# Fitting a minibinder around a tryptophan and along a strand

A tryptophan on one of the target's helices stood at the center of this binding site, surrounded by side chains from the binder's second helix and two of its strands. The target was a dienelactone hydrolase domain-containing protein from Verrucomicrobiota, and the binder was a 70-residue minibinder whose second strand paired with a target strand.

Target sequence: MDLTRIYLTGNSMGGYGSWLWGGNSPEHFAAIAPIVGGIGAGGPKAVTKDLDKWAKNLAKVPVYAFAGAKDKVVPAERSERMVSAIRKAGGKLARIKIYPNEGHGAKRLVISSAEYYEWMFSQKRK

Starting binder sequence: MELKVKVLNPGEFDKVRDEDPDEIIRQAKKLLRNLDFSTVPVIFYHKGKKYRLTLRKKGGTLYVRVDRLN

The predicted pose of the binder on its target:
């Protein structure tokens, strides 16, 4: 395994898992790319009480979040809130892309996008 | 207490088995034991090739599989 090229990325519940693992222990990952992922336990709209802790940890790693503006399962605001918190904690690498016409199925545009793969696989952990 | 680990595709898993996949799984067992999640995917490189390690928690078991990516 190339220890400089380990990436955390998933869709929906895998997006939540990406936020959760990266927010608790980011040190192994070269990049984290959550797709339509919630930011809390207990439901797709839940918000963790540990948001500031997650933000501080996620500030240490490149982050690119993806969301749909019309997502009624996991509102895009959840990814926006997380990225905003990361940036406030010093994570200047944190980015978000919001697809204006997509809902919870925004994954279909993300995984067909060269940008997603090129950004993620260009990241190396030092 | 500790999550049981079950490898869903041992043939593919054995092709990439070394300290690093086992270390990621050990960290997942420790970190994710008490966290509310159902699945988390990790992409990694092994000998120049891309793979996805998928971790899924159900009950007291952490199910793991490795799939080669193009």
């Amino acid at each position: 395994m190339d220890l400089t090229r380990i990436y955390l990325t998933g869709n929906s519940m895998g997006g939540y898992g990406s936020w959760l693992w990266g927010g608790n222990s980011p040190e192994h990952f070269a990049a984290i790319a959550p797709i339509v992922g919630g930011i809390g336990a207990g439901g797709p709209k839940a918000v963790t009480k540990d948001l500031d802790k997650w933000a501080k940890n996620l500030a240490k790693v490149p982050v690119y979040a993806f969301a749909g503006a019309k997502d009624k399962v996991v509102p895009a605001e959840r990814s926006e809130r997380m990225v905003s918190a990361i940036r406030k904690a010093g994570g200047k690498l944190a980015r978000i892309k919001i697809y204006p016409n997509e809902g919870h199925g925004a994954k279909r545009l993300v995984i067909s996008s060269a940008e997603y793969y090129e950004w993620m696989f260009s990241q190396k952990r030092k | 207490m500790e999550l049981k680990v079950k490898v869903l595709n041992p043939g593919e898993f054995d092709k990439v088995r070394d300290e690093d996949p086992d270390e990621i799984i050990r960290q997942a067992k420790k970190l994710l034991r008490n966290l509310d999640f159902s699945t988390v995917p990790v992409i990694f490189y092994h000998k120049g090739k891309k793979y996805r390690l998928t971790l899924r928690k159900k009950g007291g078991t952490l199910y793991v599989r490795v799939d080669r990516l193009n």

All structures and binding outcomes here were computed, and none was measured. Each round altered the template, meaning the best design so far, and was judged against it. Changes were always made in the binder, and target residues are identified as such.

## The target's N-terminus and the binder's first helix

Round 1 changed Phe44, a second-strand residue lying against the target's Met1, to His. Predicted binding after this change was reduced, and the template stayed. His44 still touched that methionine, but the binder's neighboring Tyr45 lost its hydrogen bond to target Arg5. The smaller, more polar ring may have supported this end of the strand less well.

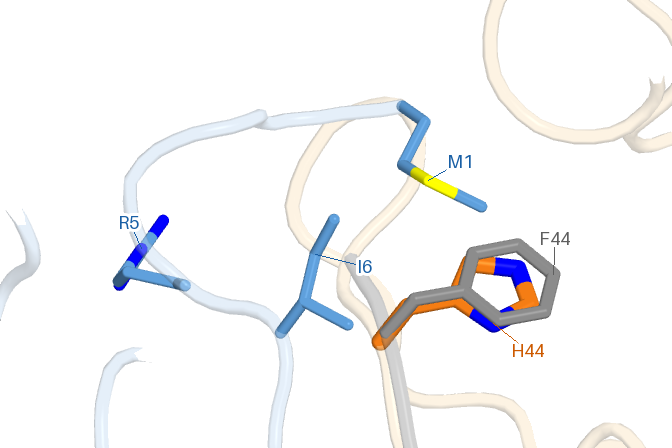
Phe44 to His near target Met1, Arg5 and Ile6, with the old side chain in gray, the new one in orange and target residues in blue. These views use one predicted model apiece and draw its polar contacts as dashes; some don't hold up in repeat predictions, and the text doesn't count them.

Round 2 changed Pro10, in the first helix and without lasting target contact, to Ile. Following the change, the modelled complex was about equally stable, so proline was retained. Isoleucine did not engage the target either, which probably explains the indifference.

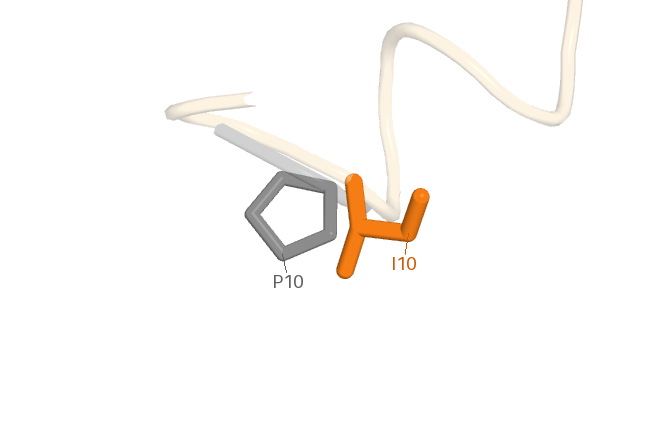
Pro10 to Ile, with no target residue near enough to draw.

## The connecting loop and the second strand

Round 3 changed Leu35 to Asp in the loop after the second helix, where the leucine rested on target Leu20. Compared with the template, this was predicted to reduce affinity, and it was dropped. Asp35 still reached target Leu20, as the binder's Leu32 now did, but the backbone of binder Asp36 lost a hydrogen bond to target Tyr16. A carboxylate is costly to remove from water, and a leucine partner probably offered little in return.

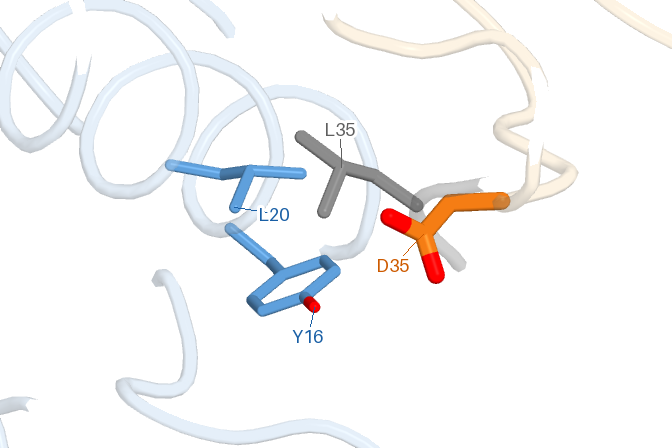
Leu35 to Asp near target Tyr16 and Leu20, with the old binder overlaid on the new pose.

Round 4 changed Val40, which sat against the target's Gly17 and Trp21, to Leu. Computed binding afterward was essentially unchanged, and valine stayed. Leu40 kept both contacts and added target Leu8, while the bond from binder Asp36 to target Tyr16 disappeared again. There seemed to be room for a larger nonpolar side chain, but no net reward.

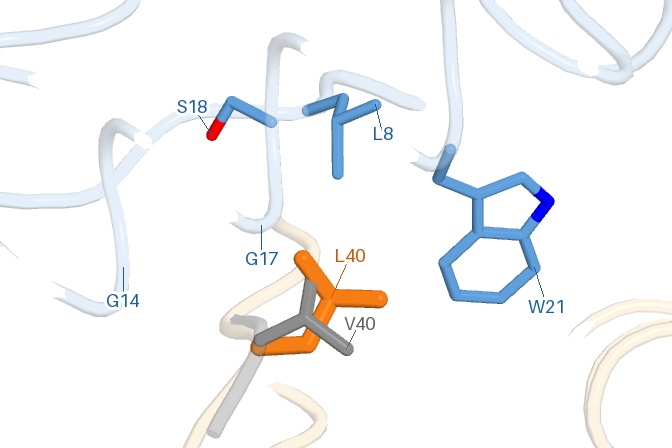
Val40 to Leu among target Leu8, Gly17 and Trp21.

Round 5 changed Val42, nestled against the target's Trp21 and Phe29, to Gln. Following this change, the complex was predicted to be far less stable, and the variant was discarded. It could not be placed reliably on the target, leaving its contacts unknown. A longer side chain ending in a polar amide was probably ill suited to an aromatic pocket that accommodated compact, strand-favoring valine.

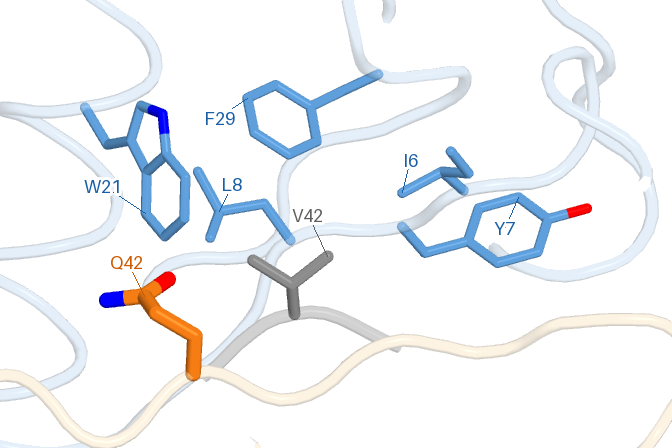
Val42 to Gln, with target residues including Leu8, Trp21 and Phe29.

Round 6 combined Ile43 to Lys with Phe44 to Ala. Ile43 had shared a backbone hydrogen bond with target Tyr7 and touched both that residue and target Phe121, while Phe44 met target Met1. Relative to the template, the pair was predicted to reduce affinity greatly, and neither change was kept. No dependable bound arrangement emerged. Giving up two adjacent bulky hydrophobic residues may have unsettled the strand, but neither change could be blamed alone.

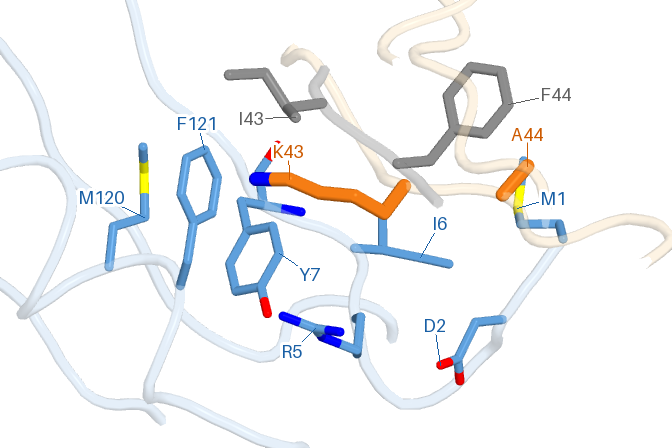
Ile43 to Lys and Phe44 to Ala near target Met1, Tyr7 and Phe121, with the variant overlaid on the earlier design's pose.

## Along the helix bearing the tryptophan

Round 7 changed Leu32, which leaned from the second helix onto target Trp21, to Arg. Predicted binding after the change was weaker, so leucine remained. Arg32 made no persistent target contact, and binder Asp36 lost its bond to target Tyr16. Arginine can stack on tryptophan, but here it apparently removed nonpolar cover without supplying a replacement.

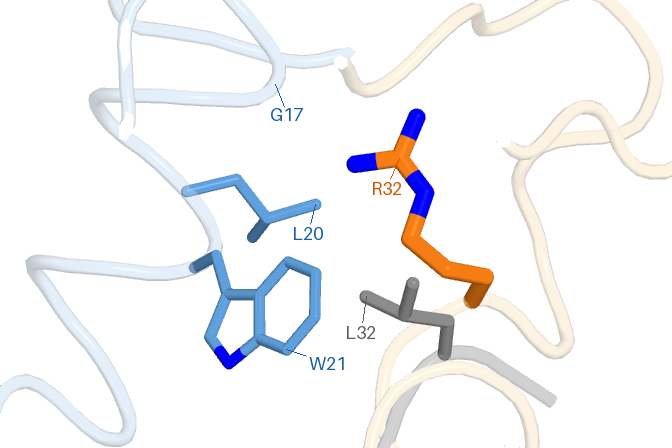
Leu32 to Arg beside target Gly17, Leu20 and Trp21.

Round 8 changed Ser38, which only grazed target Met13 from early in the second strand, to Asp. The resulting complex was modelled as about equally stable, and the template stood. Asp38 made fuller contact with the methionine, while binder Asp20 lost touch with target Leu3. Bringing a charged group against a nonpolar side chain presumably earned little.

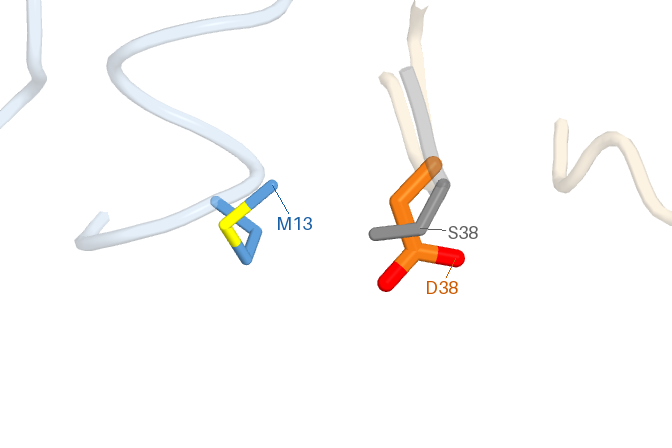
Ser38 to Asp beside target Met13.

## The paired strands and their surroundings

Round 9 changed Pro41 to Leu in the middle of the second strand, where proline contacted the target's Thr9, Gly10 and Gly14. Compared with the template, this was predicted to enhance affinity greatly, and the variant became the new template. Leu41 lay against target Thr9 and formed a backbone-to-backbone hydrogen bond with it. Proline lacks the amide hydrogen used in strand pairing, so the benefit plausibly owed much to the backbone.

Other contacts shifted too. Binder Gln27 gained packing and a hydrogen bond with target Trp21, and binder Leu35 reached target Tyr16. Binder Asp36 lost its bond to that tyrosine, suggesting it was dispensable, and binder Ile43 no longer touched target Thr9.

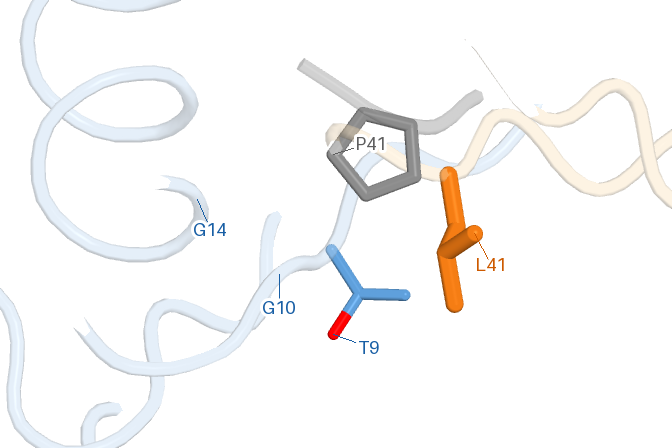
Pro41 to Leu near target Thr9, Gly10 and Gly14.

Round 10 changed Phe44, now touching the target's Met1 and Ile6, to Tyr. Expected binding after the change was about the same, and phenylalanine was retained. Tyr44 preserved both contacts. Taken with the histidine result, this suggested a preference for a six-membered aromatic ring, with or without a hydroxyl.

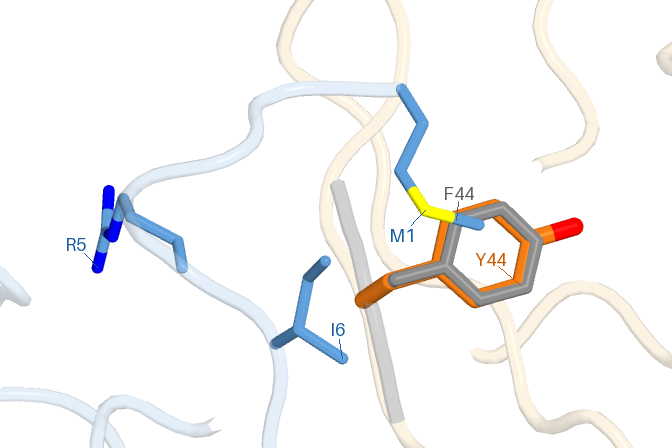
Phe44 to Tyr near target Met1, Arg5 and Ile6.

Round 11 changed Leu32, which in this template only brushed target Gly17, to Glu. Following the change, the computed complex was less stable, and the variant was set aside. Glu32 found no steady partner, and two hydrogen bonds vanished: binder Ser38 to the backbone of target Met13, and binder Tyr45 to target Arg5 through their backbones. Since both charges had fared worse here, leucine may have helped seat the helix even when it made little direct contact.

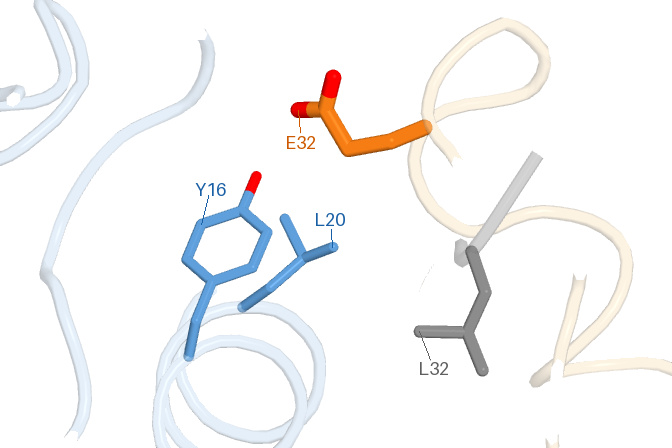
Leu32 to Glu near target Tyr16 and Leu20, with the old binder overlaid on the new pose.

Round 12 changed Ile43, still paired with target Tyr7 and touching target Phe121, to Asp. Against the template, this was predicted to roughly preserve affinity, and it was not adopted. Asp43 kept the backbone bond and both aromatic contacts, while binder Ile24 gained contact with target Met1. The backbone may have mattered more than the side chain here, although this did not settle round 6, which used lysine and a different template.

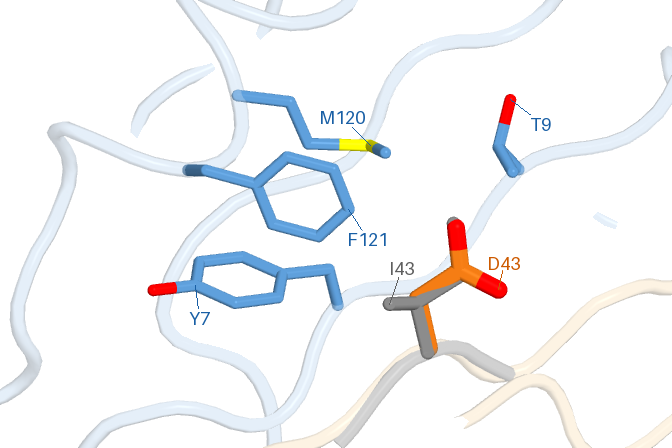
Ile43 to Asp among target Tyr7, Thr9, Met120 and Phe121.

## The second helix and the residues beyond it

Round 13 combined Leu31 to Asn with Ser38 to Val. Leu31 had rested on the target's Trp21 and Asn24, while Ser38 touched target Met13 and hydrogen-bonded to its backbone. Predicted binding after the two changes improved, and both entered the template.

Of those contacts, Asn31 kept only the tryptophan, and Val38 met the methionine without the hydrogen bond. Binder Ile24 gained contacts with target Met1 and Ile6, and binder Val40 with target Leu8, while binder Gln27 lost hydrogen bonds to target Trp21 and His28. Valine suits both a strand and a methionine neighbor, which offers one explanation, but neither change was tested alone.

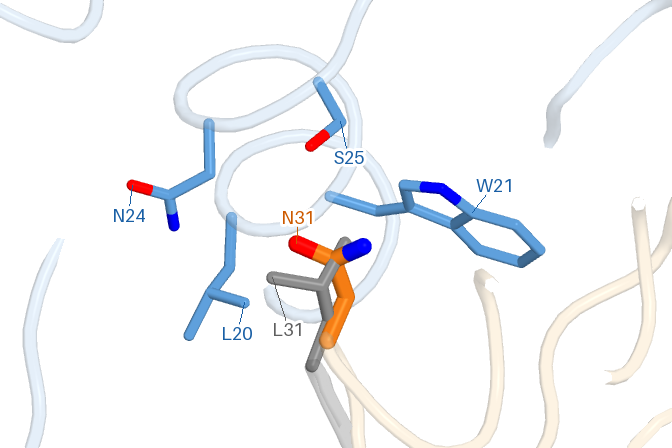
Leu31 to Asn near target Leu20, Trp21, Asn24 and Ser25.

Round 14 combined Ala28 to Leu with Leu35 to Glu. Ala28 had faced target Trp21, and Leu35 had spanned target Tyr16 and Leu20. Following these changes, the modelled complex was far less stable, and both were dropped.

Leu28 still met the tryptophan, but Glu35 held only target Leu20. Binder Ile24 lost target Ile6 and His28, and binder Gln27 lost target Trp21. New hydrogen bonds, from binder Asp20, Asn31 and Val38 to target Met1, Ser25 and Gly14 respectively, did not compensate. Crowding at the tryptophan, an acid on a nonpolar patch as in round 3, or both could have been responsible.

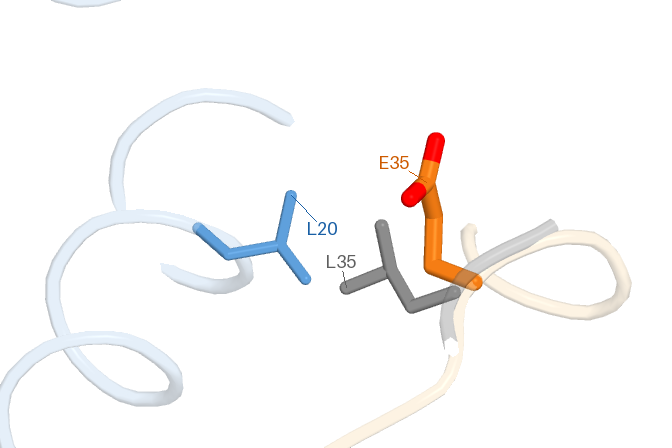
Leu35 to Glu beside target Leu20, with the old binder overlaid on the new pose.

## Around the target's N-terminal loop

Round 15 changed Pro21, which touched target Met1 from near the start of the second helix, to Leu. Compared with the template, this was predicted to enhance affinity, and it was carried forward. Leu21 had the same partner, while binder Val40 lost target Leu8 and binder His46 lost its hydrogen bond to the backbone of target Met1. These contacts did not explain the gain, though leucine may have fitted the flexible methionine more closely.

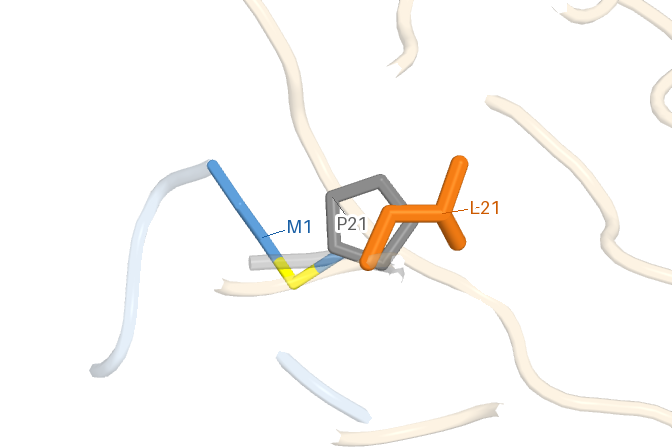
Pro21 to Leu beside target Met1.

Round 16 changed Tyr45 to Arg. This second-strand tyrosine had paired with the backbone of target Asp2, hydrogen-bonded to target Arg5, and lain against that arginine and target Tyr7. Computed binding afterward was about unchanged, so tyrosine stayed. Arg45 kept the backbone bond and still touched target Arg5, now bringing like charges together, but lost the other interactions. Backbone pairing may again have been the main contribution.

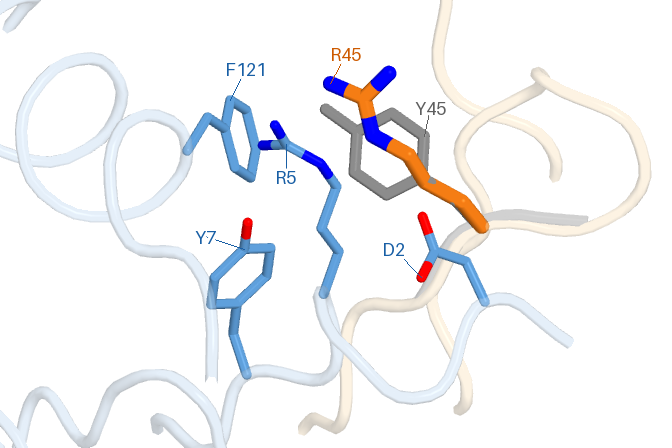
Tyr45 to Arg near target Asp2, Arg5, Tyr7 and Phe121.

## The interface as a whole

The highest-ranked design carried Pro21 to Leu, Leu31 to Asn, Ser38 to Val and Pro41 to Leu, and was predicted to bind far better than the start, with a confidently modelled interface.

Final binder sequence: MELKVKVLNPGEFDKVRDEDLDEIIRQAKKNLRNLDFVTVLVIFYHKGKKYRLTLRKKGGTLYVRVDRLN

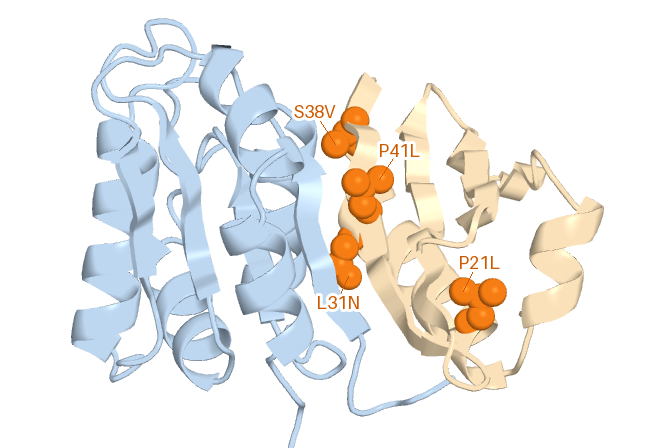
The whole final complex, with the target in pale blue, the binder in pale orange and side chains differing from the start as orange spheres.

For this target, the predictions favored a binder strand whose positions 41, 43 and 45 paired through the backbone with target Thr9, Tyr7 and Asp2. Position 41 did much better with leucine, which can donate a backbone hydrogen bond, while positions 43 and 45 each tolerated a charged replacement. They also favored nonpolar cover around target Trp21, supplied by binder Ile24, Ala28, Val42 and either valine or leucine at 40, with binder Leu35 on target Tyr16 and Leu20. Target Met1 was best served by leucine at binder position 21 and phenylalanine or tyrosine at 44. Binder Asn31 and Val38 were supported only as a pair.

The choices to avoid in the binder, by the same predictions, were proline at 21 or 41, a charge at 32, an acid at 35, glutamine at 42 and histidine at 44, along with the combinations of Lys43 with Ala44 and Leu28 with Glu35.